# Editing a nanobody against SecB

Target, the protein-export protein SecB from Alphaproteobacteria: MANKKKNSNDNNLKFIINAQYLKDLSFENPRAPESLKNFSSNPTFKIDVDVKSKILSDHGQNIYEVELLIKGETKIEDDSLFVIEGSYCGIFTIENANEDILERILLIECPKFLFPFLRSIIANCTREGGFPPLMINPVDFIAMYEKKKK

Starting binder, a 125-residue nanobody: QVQLQESGGGLVQPGGSLRLSCAASGFTSRINSYGWFRQAPGKEREFVAASRFRGGLLNYADSVKGRFTISTDNAKNTVYLQMNSLNSGDTAVYYCAAADEVSLSAEPEENYDYWGQGTQVTVSS

The predicted pose of the binder on its target:
Amino acid sequence: MANKKKNSNDNNLKFIINAQYLKDLSFENPRAPESLKNFSSNPTFKIDVDVKSKILSDHGQNIYEVELLIKGETKIEDDSLFVIEGSYCGIFTIENANEDILERILLIECPKFLFPFLRSIIANCTREGGFPPLMINPVDFIAMYEKKKK
Amino acid sequence: QVQLQESGGGLVQPGGSLRLSCAASGFTSRINSYGWFRQAPGKEREFVAASRFRGGLLNYADSVKGRFTISTDNAKNTVYLQMNSLNSGDTAVYYCAAADEVSLSAEPEENYDYWGQGTQVTVSS
């Protein structure tokens, strides 16, 4: 066992999920019912993921909103079949984290926590649209963070 | 709507210091982050420094780490950039930016909703 007894931040980290909610959901199937006839023609999928956050509390309080945004678009050749956009949020209390730990929690751990909920919503919504459920693969939020950390 | 106004630019000798200021006005209560960018002649605008979560998280470009310091006065809705040990590579128009939310776009400029007009900093002997 490595002797990694850390500063007090590691031992006293407070991380509470106060609330979570769907903030926005948009689904468009503009070529129904014809879009349903063409779905077996090997559609292509484009998935865009973004993370936004903000502190909600006044000075001395550590309450944050983290928003996970996913846009999915399905096309056959150049014709769009459906477009889905979802925004799923959580309200988090995070205390006793230094700057580096705080950044990683907000931009990696929080969106990672929110992802399964939005993934399920997207799958259910696309199924109700008459398509096989769109099951988005797990997002590598660490890679996303490291690539965009500038 | 938020308006940003930079000040404090000018001519300075190599090794010198300047302090830029950026005053925010309008609907400023939602501002969660401030950023500084710069653009040298013939080059793309580049990120310099950011103050996110109302000062809870500070970030710097590698080229300015240890020389520049971003700080905020939330009561005055003002962000500062203290620039020390200036060299000719720091000559540029410096832009203040602000956002209501912290986001991580592949394009750093897309993280900001509001922009100032810029203030010139010239480092020459």

Numbering runs sequentially along each chain, without an antibody scheme. All structures and binding effects here are computed estimates, untested by experiment.

The site combines a target strand, around Lys52 to Ile55, with neighboring helices bearing Leu106, Leu107 and Lys148. The binder's CDR2 and CDR3 reach both strand and helices, while its CDR1 residue Asn32 touches target Lys54 and hydrogen-bonds to the Ile55 backbone. Each variant is compared with the parent, the best design up to that point.

## R54H + V102T

Once R54H + V102T is made, the binder is predicted to grip SecB far more loosely than the parent does. In the parent, CDR2 Arg54 lies against target Ile55, and CDR3 Val102 pairs backbones with target Ser53. The variant has no reliable pose, so either the shorter histidine or the more polar threonine could be responsible. The parent stays.

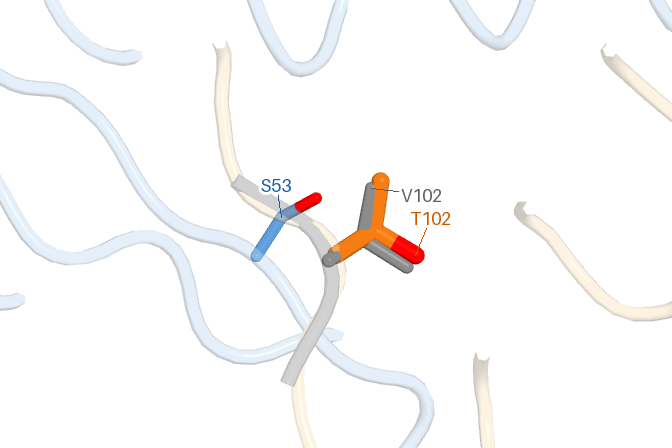
V102T beside target Ser53, with the old side chain in gray, the new one in orange and target residues in blue. Each close-up shows one of several predicted models, with close polar atoms joined by dashes; a bond that most other predictions lack is treated as absent in the text.

## R54Y

In silico, R54Y should lower affinity sharply. No dependable pose emerges, and the edit is dropped. Arginine's flexible stem can rest on target Ile55 while leaving its charged tip in water, an arrangement that a rigid ring may be unable to copy.

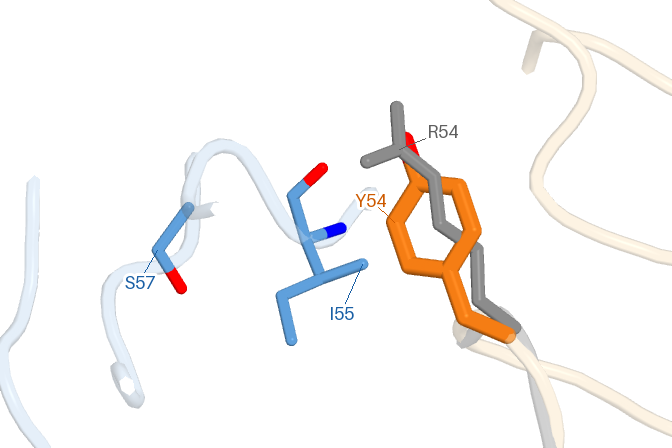
R54Y near target Ile55 and Ser57, with the variant laid onto the parent's pose.

## G56R

Where G56R is made, predicted affinity climbs. Gly56 in CDR2 only grazes target Glu99 and Leu102, whereas arginine lies against Ile55 and Leu102 and hydrogen-bonds to Asn62. Its long stem and polar tip probably suit this vacant spot, where hydrophobic and polar groups sit together. This variant becomes the parent.

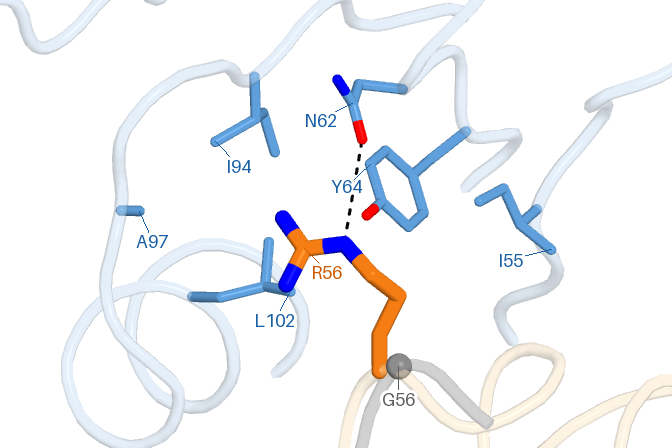
G56R among target Ile55, Asn62, Tyr64 and Leu102.

## E101P + S105A

The E101P + S105A form is expected to grip the target far less tightly. In the parent's CDR3, Glu101 rests on target Lys52 and Lys54, though close to the like charges of Glu65 and Glu67, and Ser105 just brushes target Asp50. The variant cannot be placed with confidence. Proline may distort the backbone next to the strand pairing, but the lost serine hydroxyl could also matter. Neither edit is kept.

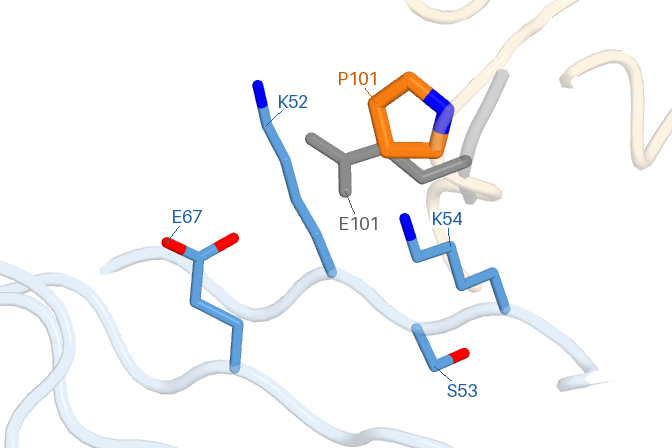
E101P near target Lys52, Ser53, Lys54 and Glu67.

## F53L + L104I

With F53L + L104I, computed binding comes out about equal to the parent's. Phe53 in CDR2 spans target Ser53, Lys54, Ile55, Tyr64 and Leu106; leucine reaches only Lys54 and Tyr64, and binder Arg56 loses target Leu102.

In CDR3, Ile104 keeps leucine's backbone pairing with target Val51 and its contacts with Val51, Leu107, Met144 and Lys148. It adds Tyr145 but gives up a backbone hydrogen bond to Asp50. Gains and losses may cancel, and the parent is unchanged.

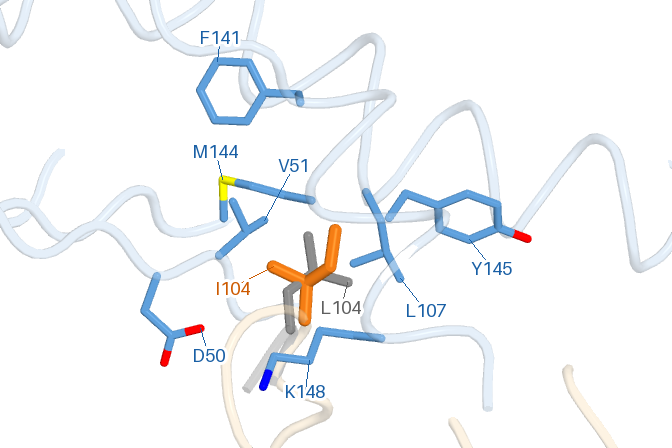
L104I among target Val51, Leu107, Met144, Tyr145 and Lys148.

## L58T + N111E

L58T + N111E is predicted to strengthen binding greatly. Leu58 in CDR2 hardly meets target Glu99, while Thr58 forms a backbone hydrogen bond with it. Asn111 in CDR3 has no lasting contact, while Glu111 forms a salt bridge with target Lys148.

Elsewhere, binder Leu104 gains target Tyr145, and binder Ser105 settles against target Asp50 with a hydrogen bond. Binder Arg56 and Glu101 lose target Leu102 and Lys54, respectively. The new polar links plausibly steady both loops, although neither edit can take the credit alone. Both pass into the new parent.

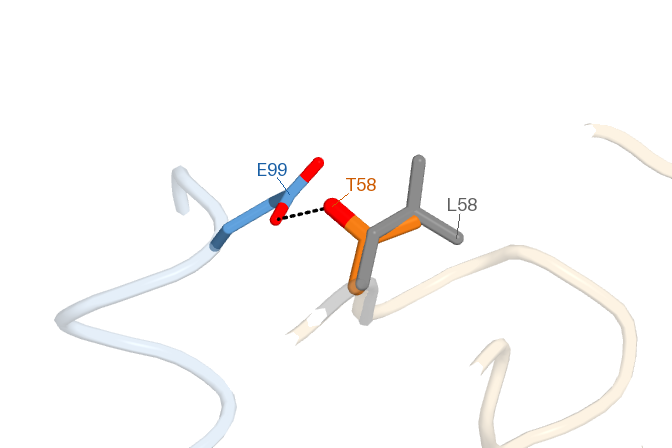
L58T beside target Glu99.

## A106P

Once A106P is made, the modelled grip is about as tight as the parent's. Ala106 in CDR3 skims target Asp50 and Lys148; proline rests on Lys147 and pairs backbones with Lys149. Binder Phe47 and Arg52 also reach target Lys150.

In exchange, binder Glu101 loses a salt bridge with target Lys52 and nears the like-charged Glu65, while binder Leu104 loses its contacts with target Asp50 and Lys148. This looks like an even trade, and the edit is not kept.

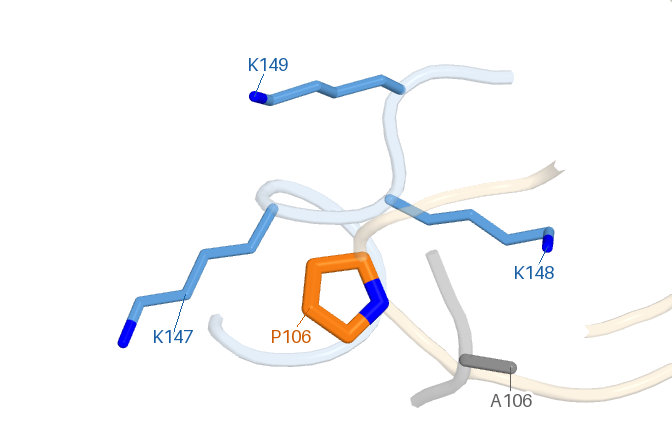
A106P near target Lys147, Lys148 and Lys149, with the parent binder laid onto the variant's pose.

## S103I

In silico, S103I should lower affinity steeply. Ser103 in CDR3 hydrogen-bonds to target Asp50 and, through its backbone, to Lys148. Isoleucine yields no trustworthy pose, possibly because it removes the hydroxyl and puts branched bulk against the strand. Serine stays.

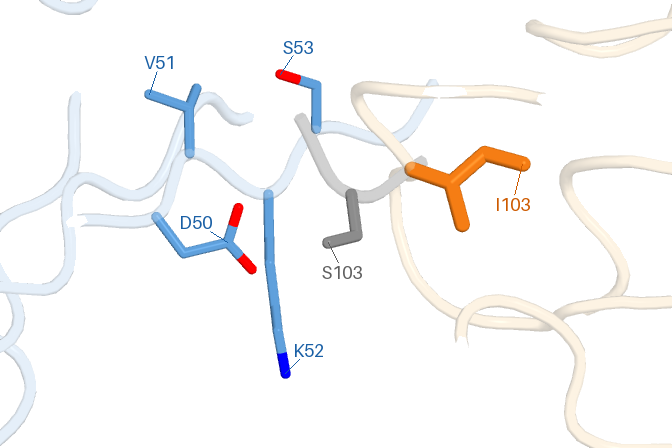
S103I beside target Asp50 to Ser53, with the variant laid onto the parent's pose.

## F53L + L57F

Where F53L + L57F is made, computed affinity falls a long way. Binder Leu53 again reaches only target Lys54 and Tyr64. Phe57 in CDR2 touches the same helix residues as leucine, Glu99, Leu102 and Glu103. Binder Arg56 regains target Leu102, and binder Ser105 bonds to the target's Val49 backbone.

These contacts do not explain so large a loss. F53L was tolerated alongside L104I, which casts suspicion on the bulkier Phe57, but that was in a different parent. Both edits are dropped.

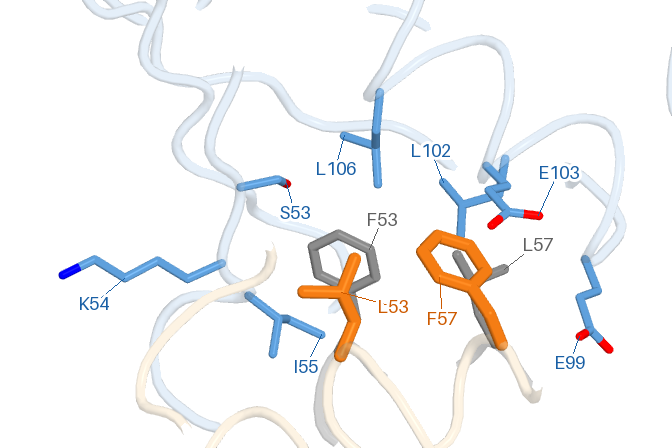
F53L + L57F near target Lys54, Ile55, Glu99, Leu102, Glu103 and Leu106.

## L57F + S103Y

The L57F + S103Y form is predicted to hold the target much less tightly. Aromatic rings replace both the leucine against the target's Glu99 to Glu103 stretch and the serine bonded to target Asp50, and no credible pose results. Crowding at either spot could be the cause. The parent stands.

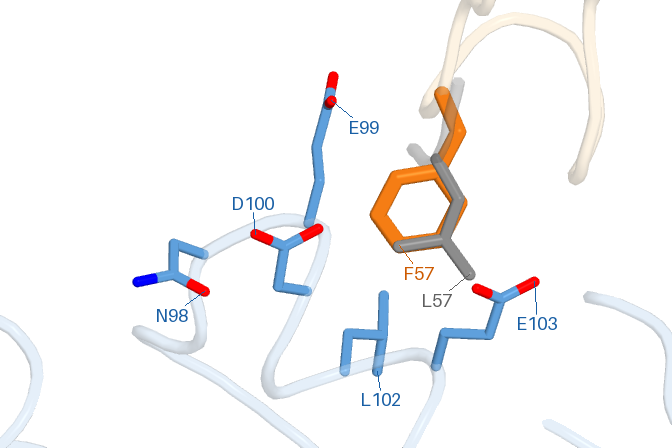
L57F near target Glu99, Leu102 and Glu103.

## L104D

With L104D, modelled binding comes out far weaker than for the parent. Binder Leu104 nestles among target Val51, Leu107, Met144, Tyr145 and Lys148. Aspartate gives no settled pose, probably because burying a charge in this largely hydrophobic pocket is costly, even with a lysine nearby. Leucine is retained.

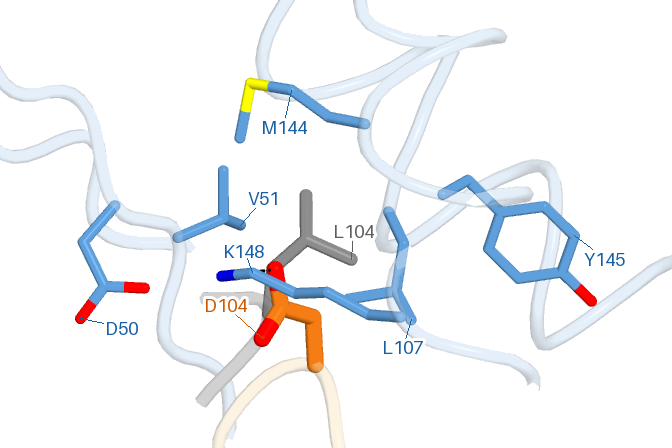
L104D among target Val51, Leu107, Met144, Tyr145 and Lys148.

## L57N + L104K

The expected effect of L57N + L104K is to weaken binding severely. Asparagine puts a polar group where binder Leu57 meets target Leu102, and lysine brings positive charge to the pocket beside target Lys148. The pose becomes uncertain. Either loss of hydrophobic packing could account for this, and neither edit is adopted.

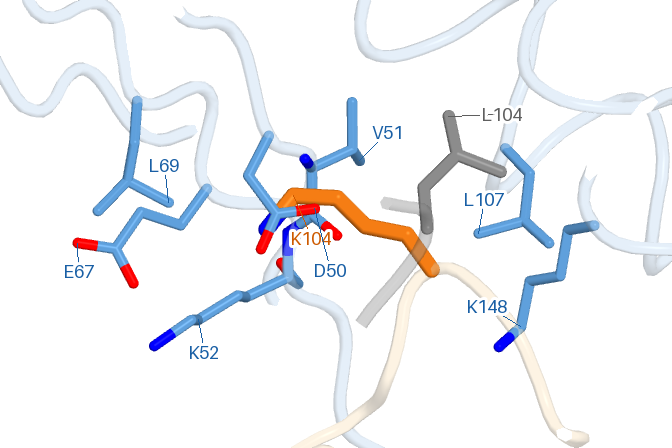
L104K near target Val51, Leu107 and Lys148, with the variant laid onto the parent's pose.

## F53R

Once F53R is made, the binder should grip far more loosely than the parent does. Phenylalanine bridges the target strand and Leu106, whereas arginine makes no persistent contact, and binder Asn32 lets go of target Lys54 and Ile55. Binder Arg52 moves away from the like charge of target Lys148 and pairs with Glu103, evidently too little compensation. The patch seems to need a nonpolar side chain, and Phe53 stays.

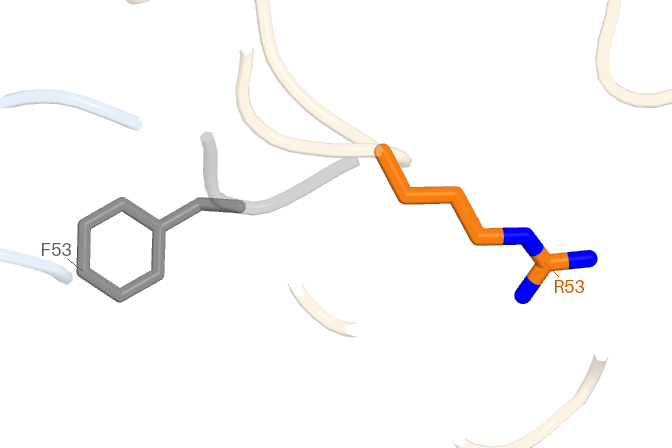
F53R, with the parent binder laid onto the variant's pose.

## F53L + S103T

In silico, F53L + S103T should lower affinity. Binder Leu53 touches only target Lys54. Binder Thr103 keeps the backbone bond to target Lys148 and leans on Lys52, but both it and binder Leu104 lose their hydrogen bonds to target Asp50. Binder Arg52 gains a salt bridge with target Glu103, and Arg56 regains target Leu102. Thinner packing and the missing Asp50 bonds may both contribute. The parent is kept.

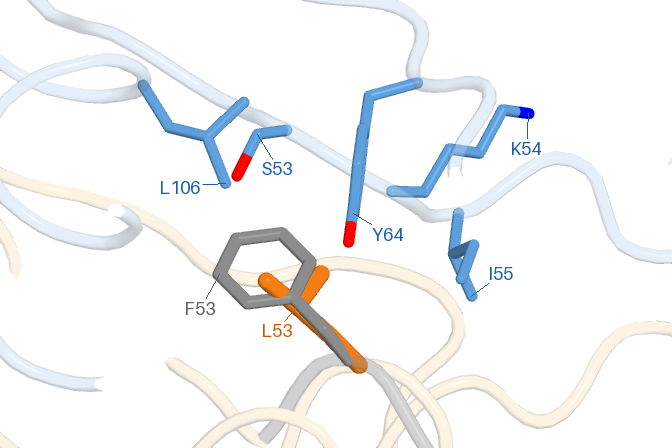
F53L near target Ser53, Lys54, Ile55, Tyr64 and Leu106.

## R54I + L104N

Where R54I + L104N is made, predicted affinity drops sharply. The parent's Arg54 rests on target Ile55 and hydrogen-bonds to Ser57, a bond isoleucine's side chain cannot make, while Asn104 offers a polar amide to the hydrophobic pocket. No convincing pose forms. Both positions have also fared badly under single edits, so either could be responsible. Neither edit is kept.

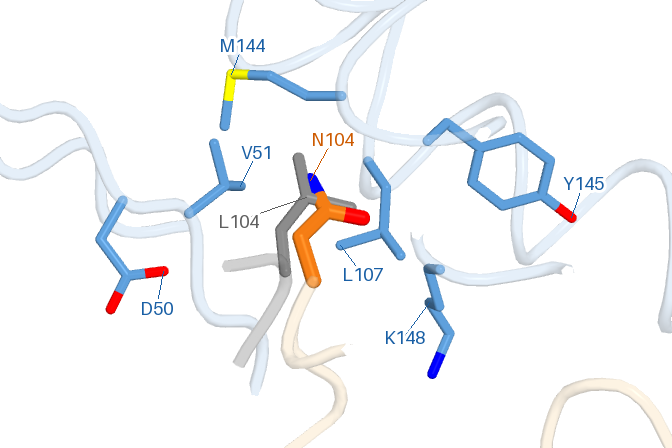
L104N among target Val51, Leu107, Met144, Tyr145 and Lys148.

## What SecB wants from a binder

The best design carries G56R + L58T + N111E. It has a confidently modelled interface and is predicted to bind far better than the starting nanobody.

Final sequence: QVQLQESGGGLVQPGGSLRLSCAASGFTSRINSYGWFRQAPGKEREFVAASRFRGRLTNYADSVKGRFTISTDNAKNTVYLQMNSLNSGDTAVYYCAAADEVSLSAEPEEEYDYWGQGTQVTVSS

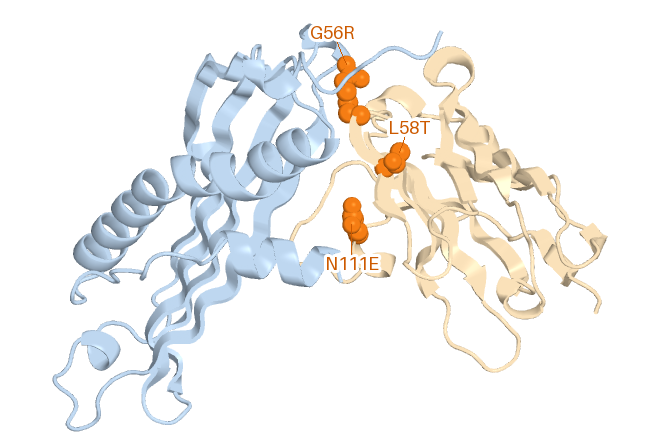
The final complex, with the target in pale blue, the binder in pale orange and side chains that differ from the start as orange spheres.

The predictions favor two hydrophobic anchors on the binder: Phe53 across target Ile55, Tyr64 and Leu106, and Leu104 in the pocket of target Val51, Leu107, Met144 and Tyr145. Leucine at 53 with isoleucine at 104 is tolerated as a pair, without gain. Binder Leu57 suits the helix around target Leu102, though its replacements were never tried alone.

Along the strand, the models favor backbone pairing by binder Val102 and Leu104, with a small Ser103 bonded to target Asp50. Around the anchors they favor well-matched polar groups: binder Arg54 and Arg56 lying over target Ile55 to reach Ser57 and Asn62, and, together, Thr58 by target Glu99 and Glu111 opposite target Lys148.

The predictions argue against charge at either anchor, added bulk at binder position 103 and replacing Arg54, and less certainly against proline at 101 or an aromatic ring at 57.